The target was a DUF4158 domain-containing protein from Actinomycetes, possibly a single domain of it.

Target sequence: MARTPLDLDELVEHWTLLKDEQGLVSGKRGATRLGFAVVLKFYTQYGRCPRNRAELPGEAVEFVARQVQVPASELDLYDWTGRTVEYLRA

Starting nanobody, numbered sequentially along the chain: QVQLVESGGGLVQAGGSLRLSCAASESISSFKAIGWFRQAPGPEREFVATIFLDDGSTYYRNSVKGRFTISRDNAKNTVYLQMNNMKPEDTAVYYCAASGSSFAFRESNYDYWGQGTQVTVSS

All structures and binding outcomes here came from computed predictions, and none was measured.

## Step 1: Phe52Ile + Phe103Leu

Applied to the starting design, Phe52Ile + Phe103Leu was predicted to disfavor binding strongly. In CDR2, Phe52 had rested against target Arg66, while Phe103 in CDR3 had lain among target Leu17, Gln22, Gln67 and Val68. The variant had no reliable pose. Smaller aliphatic side chains may have covered these surfaces less well than flat rings, but neither swap could be blamed individually.

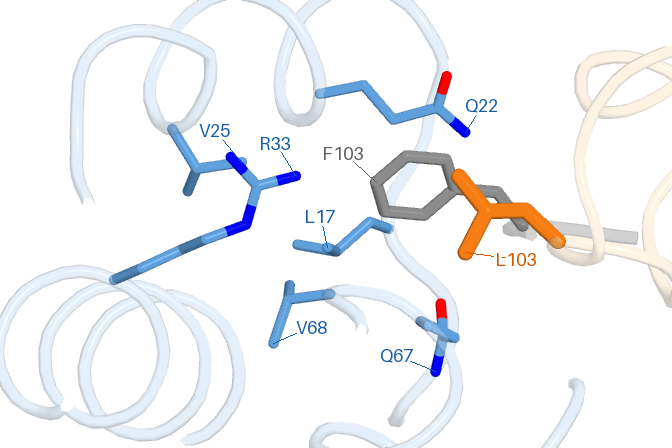
Phe103Leu among target Leu17, Gln22, Gln67 and Val68, with the old side chain gray, the new one orange and target residues blue. Dashes in these pictures mark polar contacts in a single prediction; the text counts only contacts that most of the models share.

## Step 2: Ser108Thr

The CDR3 swap Ser108Thr left predicted binding about the same. Both residues hydrogen-bonded to target Lys19 through their own backbone, which probably made the added methyl group unimportant. Framework Asn62 lost its hydrogen bond to target Asp7, and the swap was not kept.

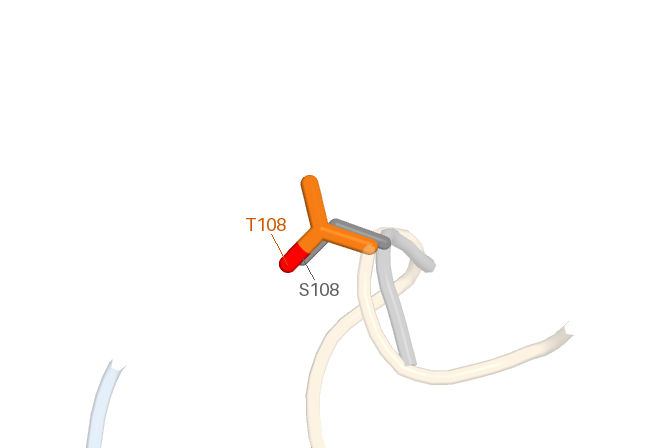
Ser108Thr, with no target residue near enough to be drawn.

## Step 3: Leu53Met + Tyr110Phe

If tested, Leu53Met + Tyr110Phe would be expected to come out ahead of the parent sequence. Neither position, in CDR2 and CDR3 respectively, touched the target consistently before or after. Elsewhere, binder Arg106 gained packing against target Val12, and binder Asn62 lost its hydrogen bond to target Asp7. These contacts did not clearly explain the gain. Both swaps were carried forward.

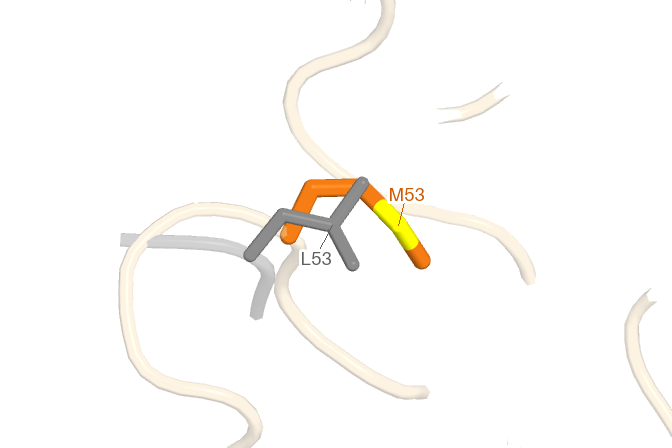
Leu53Met, with no target residue within drawing distance.

## Step 4: Phe103Thr + Asn109Asp

In the new parent sequence, Phe103Thr + Asn109Asp sharply weakened modelled binding. No dependable pose emerged. In CDR3, Asn109 had hydrogen-bonded to target Gln22 and the backbone of target Leu17, residues that Phe103 also touched. Aspartate lacks the donor group of an amide and threonine is much smaller than phenylalanine, so either could have disturbed this shared patch.

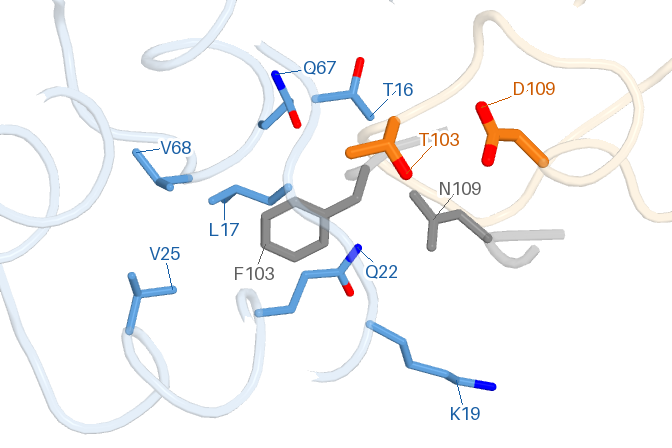
Phe103Thr + Asn109Asp near target Leu17, Lys19, Gln22 and Gln67.

## Step 5: Ser57Ile + Asn109Asp

Turning to Ser57Ile + Asn109Asp, the pair was predicted to hurt binding severely. Ser57 in CDR2 had only grazed target Arg66, yet the variant could not be placed with confidence. The recurrence of Asp109 suggested that the lost amide mattered, although a bulky isoleucine beside the arginine remained another possible cause.

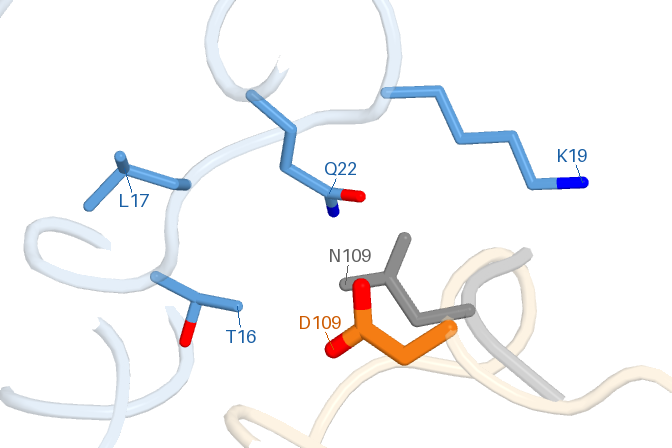
Asn109Asp laid onto the parent's pose, near target Thr16, Leu17, Lys19 and Gln22.

## Step 6: Asp55Gln + Asn109Gln

Asp55Gln + Asn109Gln would be expected to finish far behind the parent sequence. Its pose was unresolved. The first swap removed the CDR2 charge that had formed a salt bridge with target Arg66. The second retained an amide but lengthened its reach, perhaps overshooting the hydrogen-bond partners of Asn109.

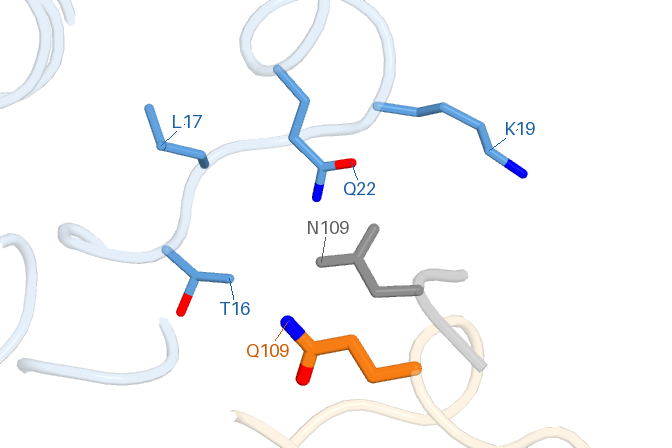
Asn109Gln beside target Thr16, Leu17, Lys19 and Gln22.

## Step 7: Phe52Met + Phe103Leu

Applied to the parent sequence, Phe52Met + Phe103Leu heavily disfavored computed binding. As in step 1, both rings were gone and no credible pose remained. Flexible methionine may have been a poor substitute for an aromatic face against target Arg66, but the accompanying leucine again prevented a clean attribution.

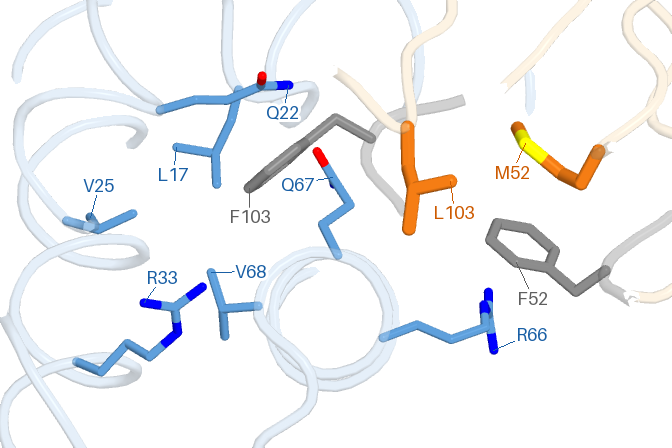
Phe52Met + Phe103Leu with target Leu17, Gln22, Arg66, Gln67 and Val68.

## Step 8: Asp55Ile + Ser102Leu

The pair Asp55Ile + Ser102Leu did considerable harm to predicted binding. Ser102 in CDR3 had hydrogen-bonded to the backbone of target Gln67 and sat against Gln67 and Gln69. Neither that bond nor the salt bridge from Asp55 to target Arg66 could be made by a hydrocarbon side chain, which plausibly explained the uncertain pose.

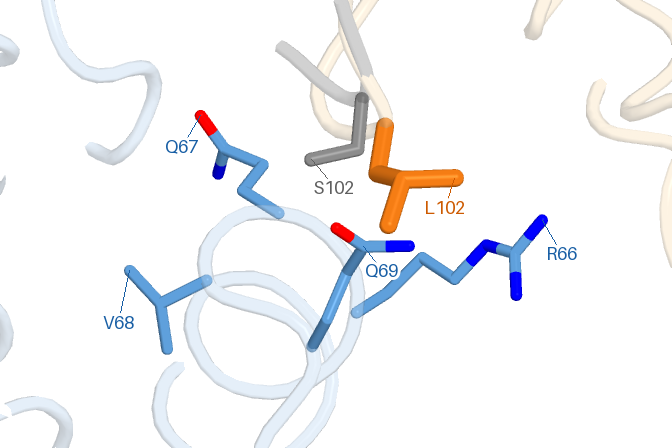
Ser102Leu laid onto the parent's pose, beside target Arg66, Gln67, Val68 and Gln69.

## Step 9: Ser102Gln + Asn109Asp

In a test, Ser102Gln + Asn109Asp would be expected to fall well short of the parent sequence. Glutamine kept position 102 polar, but the model found no convincing arrangement. Asp109 had now accompanied the same result with three different partners, making it the likelier cause, though it was never tried alone.

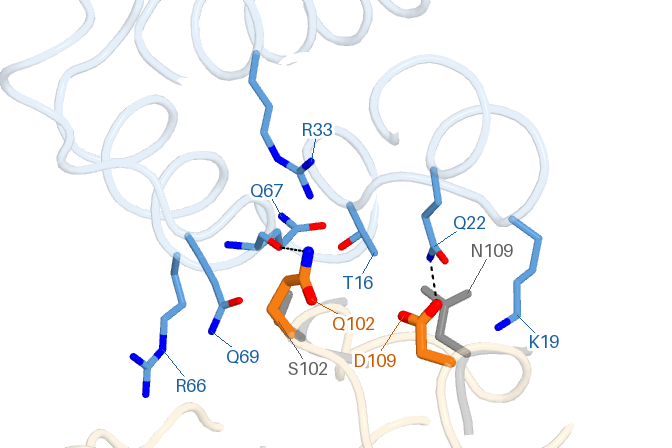
Ser102Gln + Asn109Asp near target Lys19, Gln22, Gln67 and Gln69.

## Step 10: Phe103Leu + Arg106Phe

Introduced into the parent sequence, Phe103Leu + Arg106Phe was predicted to be highly unfavorable. Arg106 in CDR3 had lain along target Val12 and Thr16 and hydrogen-bonded to the backbone of target Glu13. A phenyl ring offers neither a donor nor a positive charge, which may have added to any cost of Leu103. The pose could not be established.

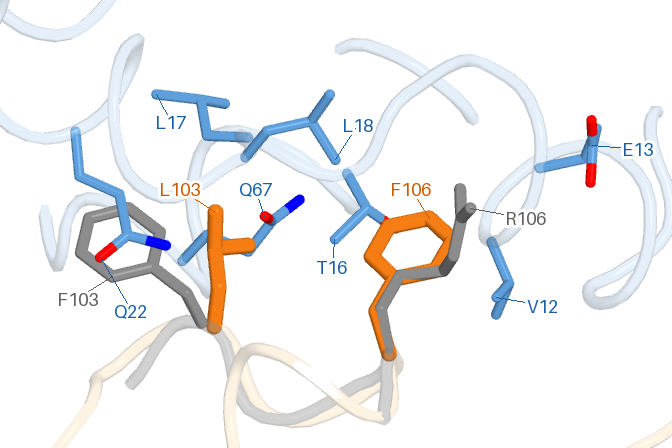
Phe103Leu + Arg106Phe laid onto the parent's pose, near target Val12, Glu13, Thr16, Leu17 and Gln67.

## Step 11: Asp55Phe + Ser102Tyr

As for Asp55Phe + Ser102Tyr, it hurt modelled binding. Phe55 made no lasting contact in place of the salt bridge to target Arg66. Tyr102 still lay against target Gln67 and Gln69 but lacked the serine's hydrogen bond. There was evidently room for a ring at 102, so the lost polar interactions seemed the better explanation.

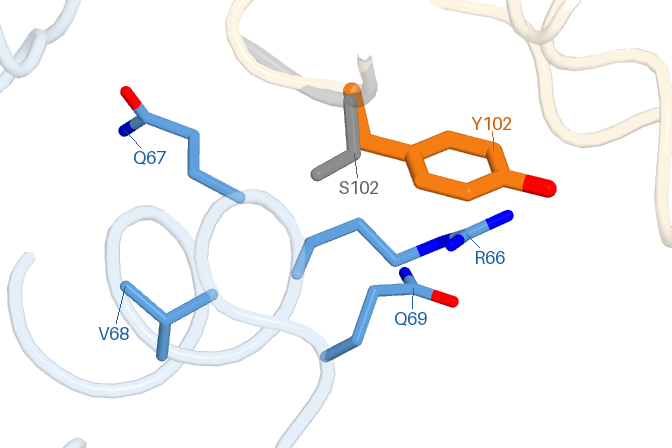
Ser102Tyr beside target Arg66, Gln67, Val68 and Gln69.

## Step 12: Arg106Pro + Asn109Ser

Arg106Pro + Asn109Ser would be expected to trail the parent sequence by a wide margin. No trustworthy pose was obtained. Proline could not supply the arginine's hydrogen bond to target Glu13 and may have bent CDR3, while serine was perhaps too short to bridge target Leu17 and Gln22.

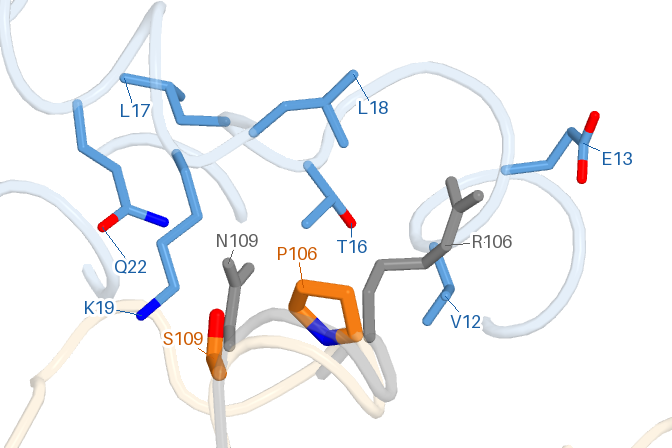
Arg106Pro + Asn109Ser near target Val12, Glu13, Thr16, Leu17 and Gln22.

## Step 13: Arg106Lys

Applied alone to the parent sequence, Arg106Lys favored predicted binding. Lysine preserved the packing against target Val12 and Thr16 and the hydrogen bond to the Glu13 backbone, and it also settled against Glu13 itself. Its slimmer, still positive tip may have fitted better beside this acidic helix residue. The swap was carried forward.

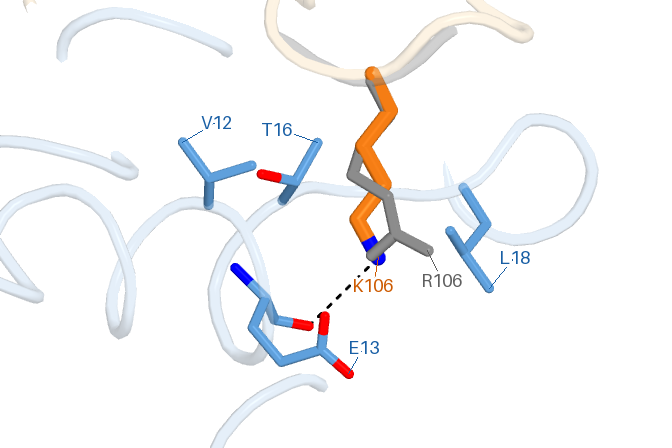
Arg106Lys with target Val12, Glu13, Thr16 and Leu18.

## Step 14: Ser102His + Ser108Glu

Next came Ser102His + Ser108Glu, which was predicted to help binding. His102 stayed against target Gln67 and Gln69, exchanging the bond to the Gln67 backbone for one to Gln69. Whereas Ser108 had only brushed target Lys19 in this parent, Glu108 packed against Leu18 and Lys19 and hydrogen-bonded to the Lys19 backbone. Longer polar side chains apparently reached more of these target loops, though their contributions were not separated. Both were retained.

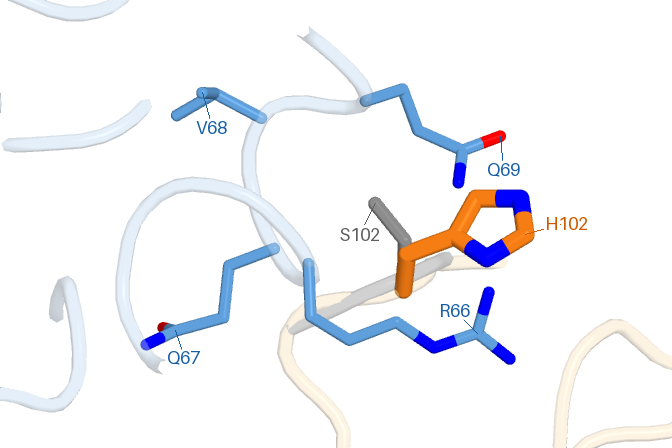
Ser102His beside target Arg66, Gln67, Val68 and Gln69.

## Step 15: Asp54Lys + Phe103Ser

If tested, Asp54Lys + Phe103Ser would be expected to come out level with the parent sequence. Lys54 in CDR2 gave up the salt bridge to target Arg66. Ser103 left target Leu17 and Gln22 but hydrogen-bonded to Gln67. Binder His102 lost its bond to target Gln69, and binder Glu108 its packing on target Lys19.

New hydrogen bonds, from binder Tyr59 to target Arg66 and from binder Ser101 to target Gln22, may have compensated. Neither Asp54 nor Phe103 was therefore indispensable in this background, but the pair was not adopted.

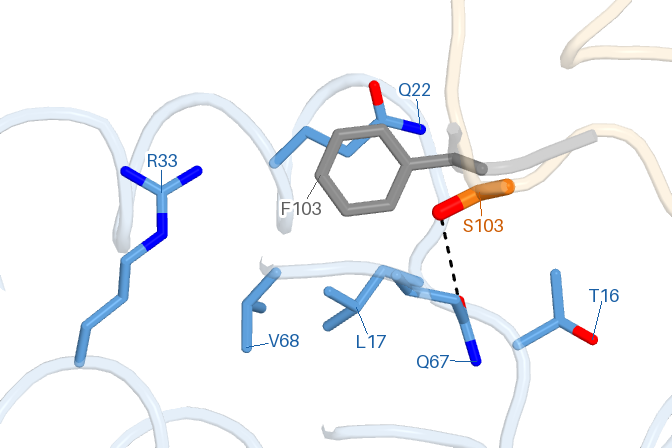
Phe103Ser near target Leu17, Gln22, Gln67 and Val68.

## Step 16: Phe52Glu

Applied to the parent sequence, Phe52Glu strongly disfavored computed binding. Despite its complementary charge, glutamate made no stable contact with target Arg66. Binder Tyr59 and Phe103 picked up contacts with that arginine, but binder Asp54 lost its salt bridge to it. Framework Arg61 also lost its salt bridge to target Asp9, and His102 its packing against target Gln67. This isolated swap suggested that the ring helped position Arg66 for the neighboring acids.

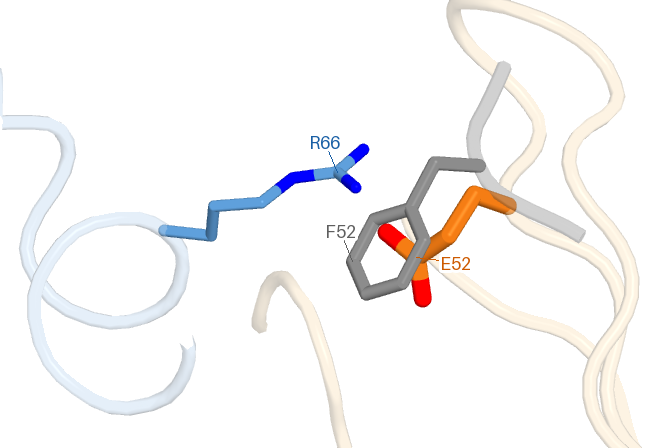
Phe52Glu beside target Arg66.

## Step 17: Phe105Tyr

The CDR3 swap Phe105Tyr hurt predicted binding. Tyrosine kept the contacts with target Val12, Phe63 and Gln67 and added Thr16, but binder Asn62 and His102 lost their hydrogen bonds to target Asp7 and Gln69, respectively. A hydroxyl without an evident partner may have been costly in this largely hydrophobic site.

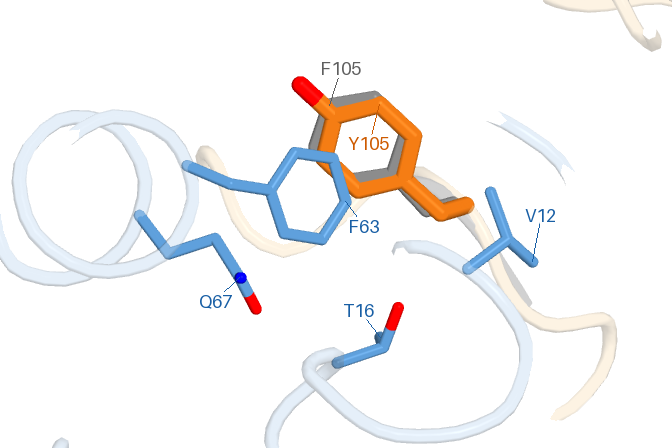
Phe105Tyr among target Val12, Thr16, Phe63 and Gln67.

## Step 18: His102Asn + Phe103Leu

His102Asn + Phe103Leu would be expected to come out behind the parent sequence. Leu103 touched the same target residues as phenylalanine, whereas Asn102 kept its packing but lost the bond to target Gln69. Binder Glu108 released target Lys19, and binder Asn109 traded its bond to target Gln22 for one to the Lys19 backbone. A small shift of CDR3, from either swap, could have accounted for this.

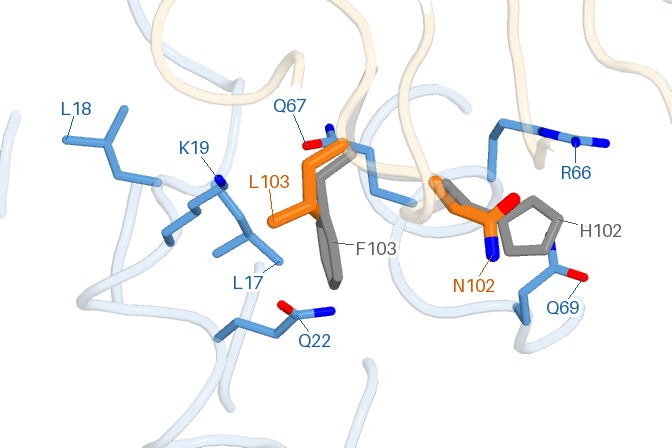
His102Asn + Phe103Leu near target Leu17, Gln22, Gln67 and Gln69.

## What the predictions favored

The best design came from step 14 and carried Leu53Met + Ser102His + Arg106Lys + Ser108Glu + Tyr110Phe. It had a confidently modelled interface and far better predicted binding than the start.

Final sequence: QVQLVESGGGLVQAGGSLRLSCAASESISSFKAIGWFRQAPGPEREFVATIFMDDGSTYYRNSVKGRFTISRDNAKNTVYLQMNNMKPEDTAVYYCAASGSHFAFKEENFDYWGQGTQVTVSS

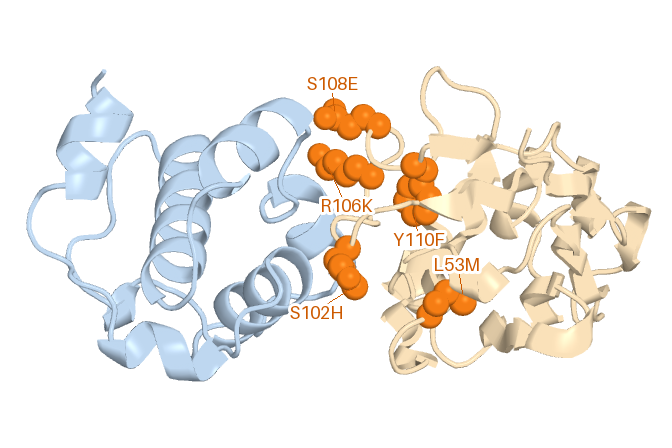
The final complex, with the target pale blue, the binder pale orange and side chains differing from the start as orange spheres.

Around target Arg66, the predictions favored an aromatic ring at binder position 52, supported by salt bridges from Asp54 and Asp55 and a hydrogen bond from Ser57. The framework contributed too, although it was never varied: Phe47 and Tyr59 covered target Leu8, Arg61 paired with target Asp9, and Asn62 bonded to target Asp7.

In CDR3, they favored Phe105 against target Val12 and Phe63, and lysine at 106, which formed a salt bridge with target Glu13 in the final model. Histidine at 102 and glutamate at 108 were favored together, hydrogen-bonding to target Gln69 and Lys19, respectively. Asn109 supplied a short amide between target Leu17 and Gln22. Phenylalanine remained the safest choice at 103, though serine was tolerated in one pairing.

The clearest things to avoid were an acid in place of the ring at 52 and a hydroxyl on the ring at 105. On weaker evidence, drawn only from paired swaps, the predictions also argued against replacing Asn109, removing the charge at 55 or 106, or placing leucine at 102 or 103.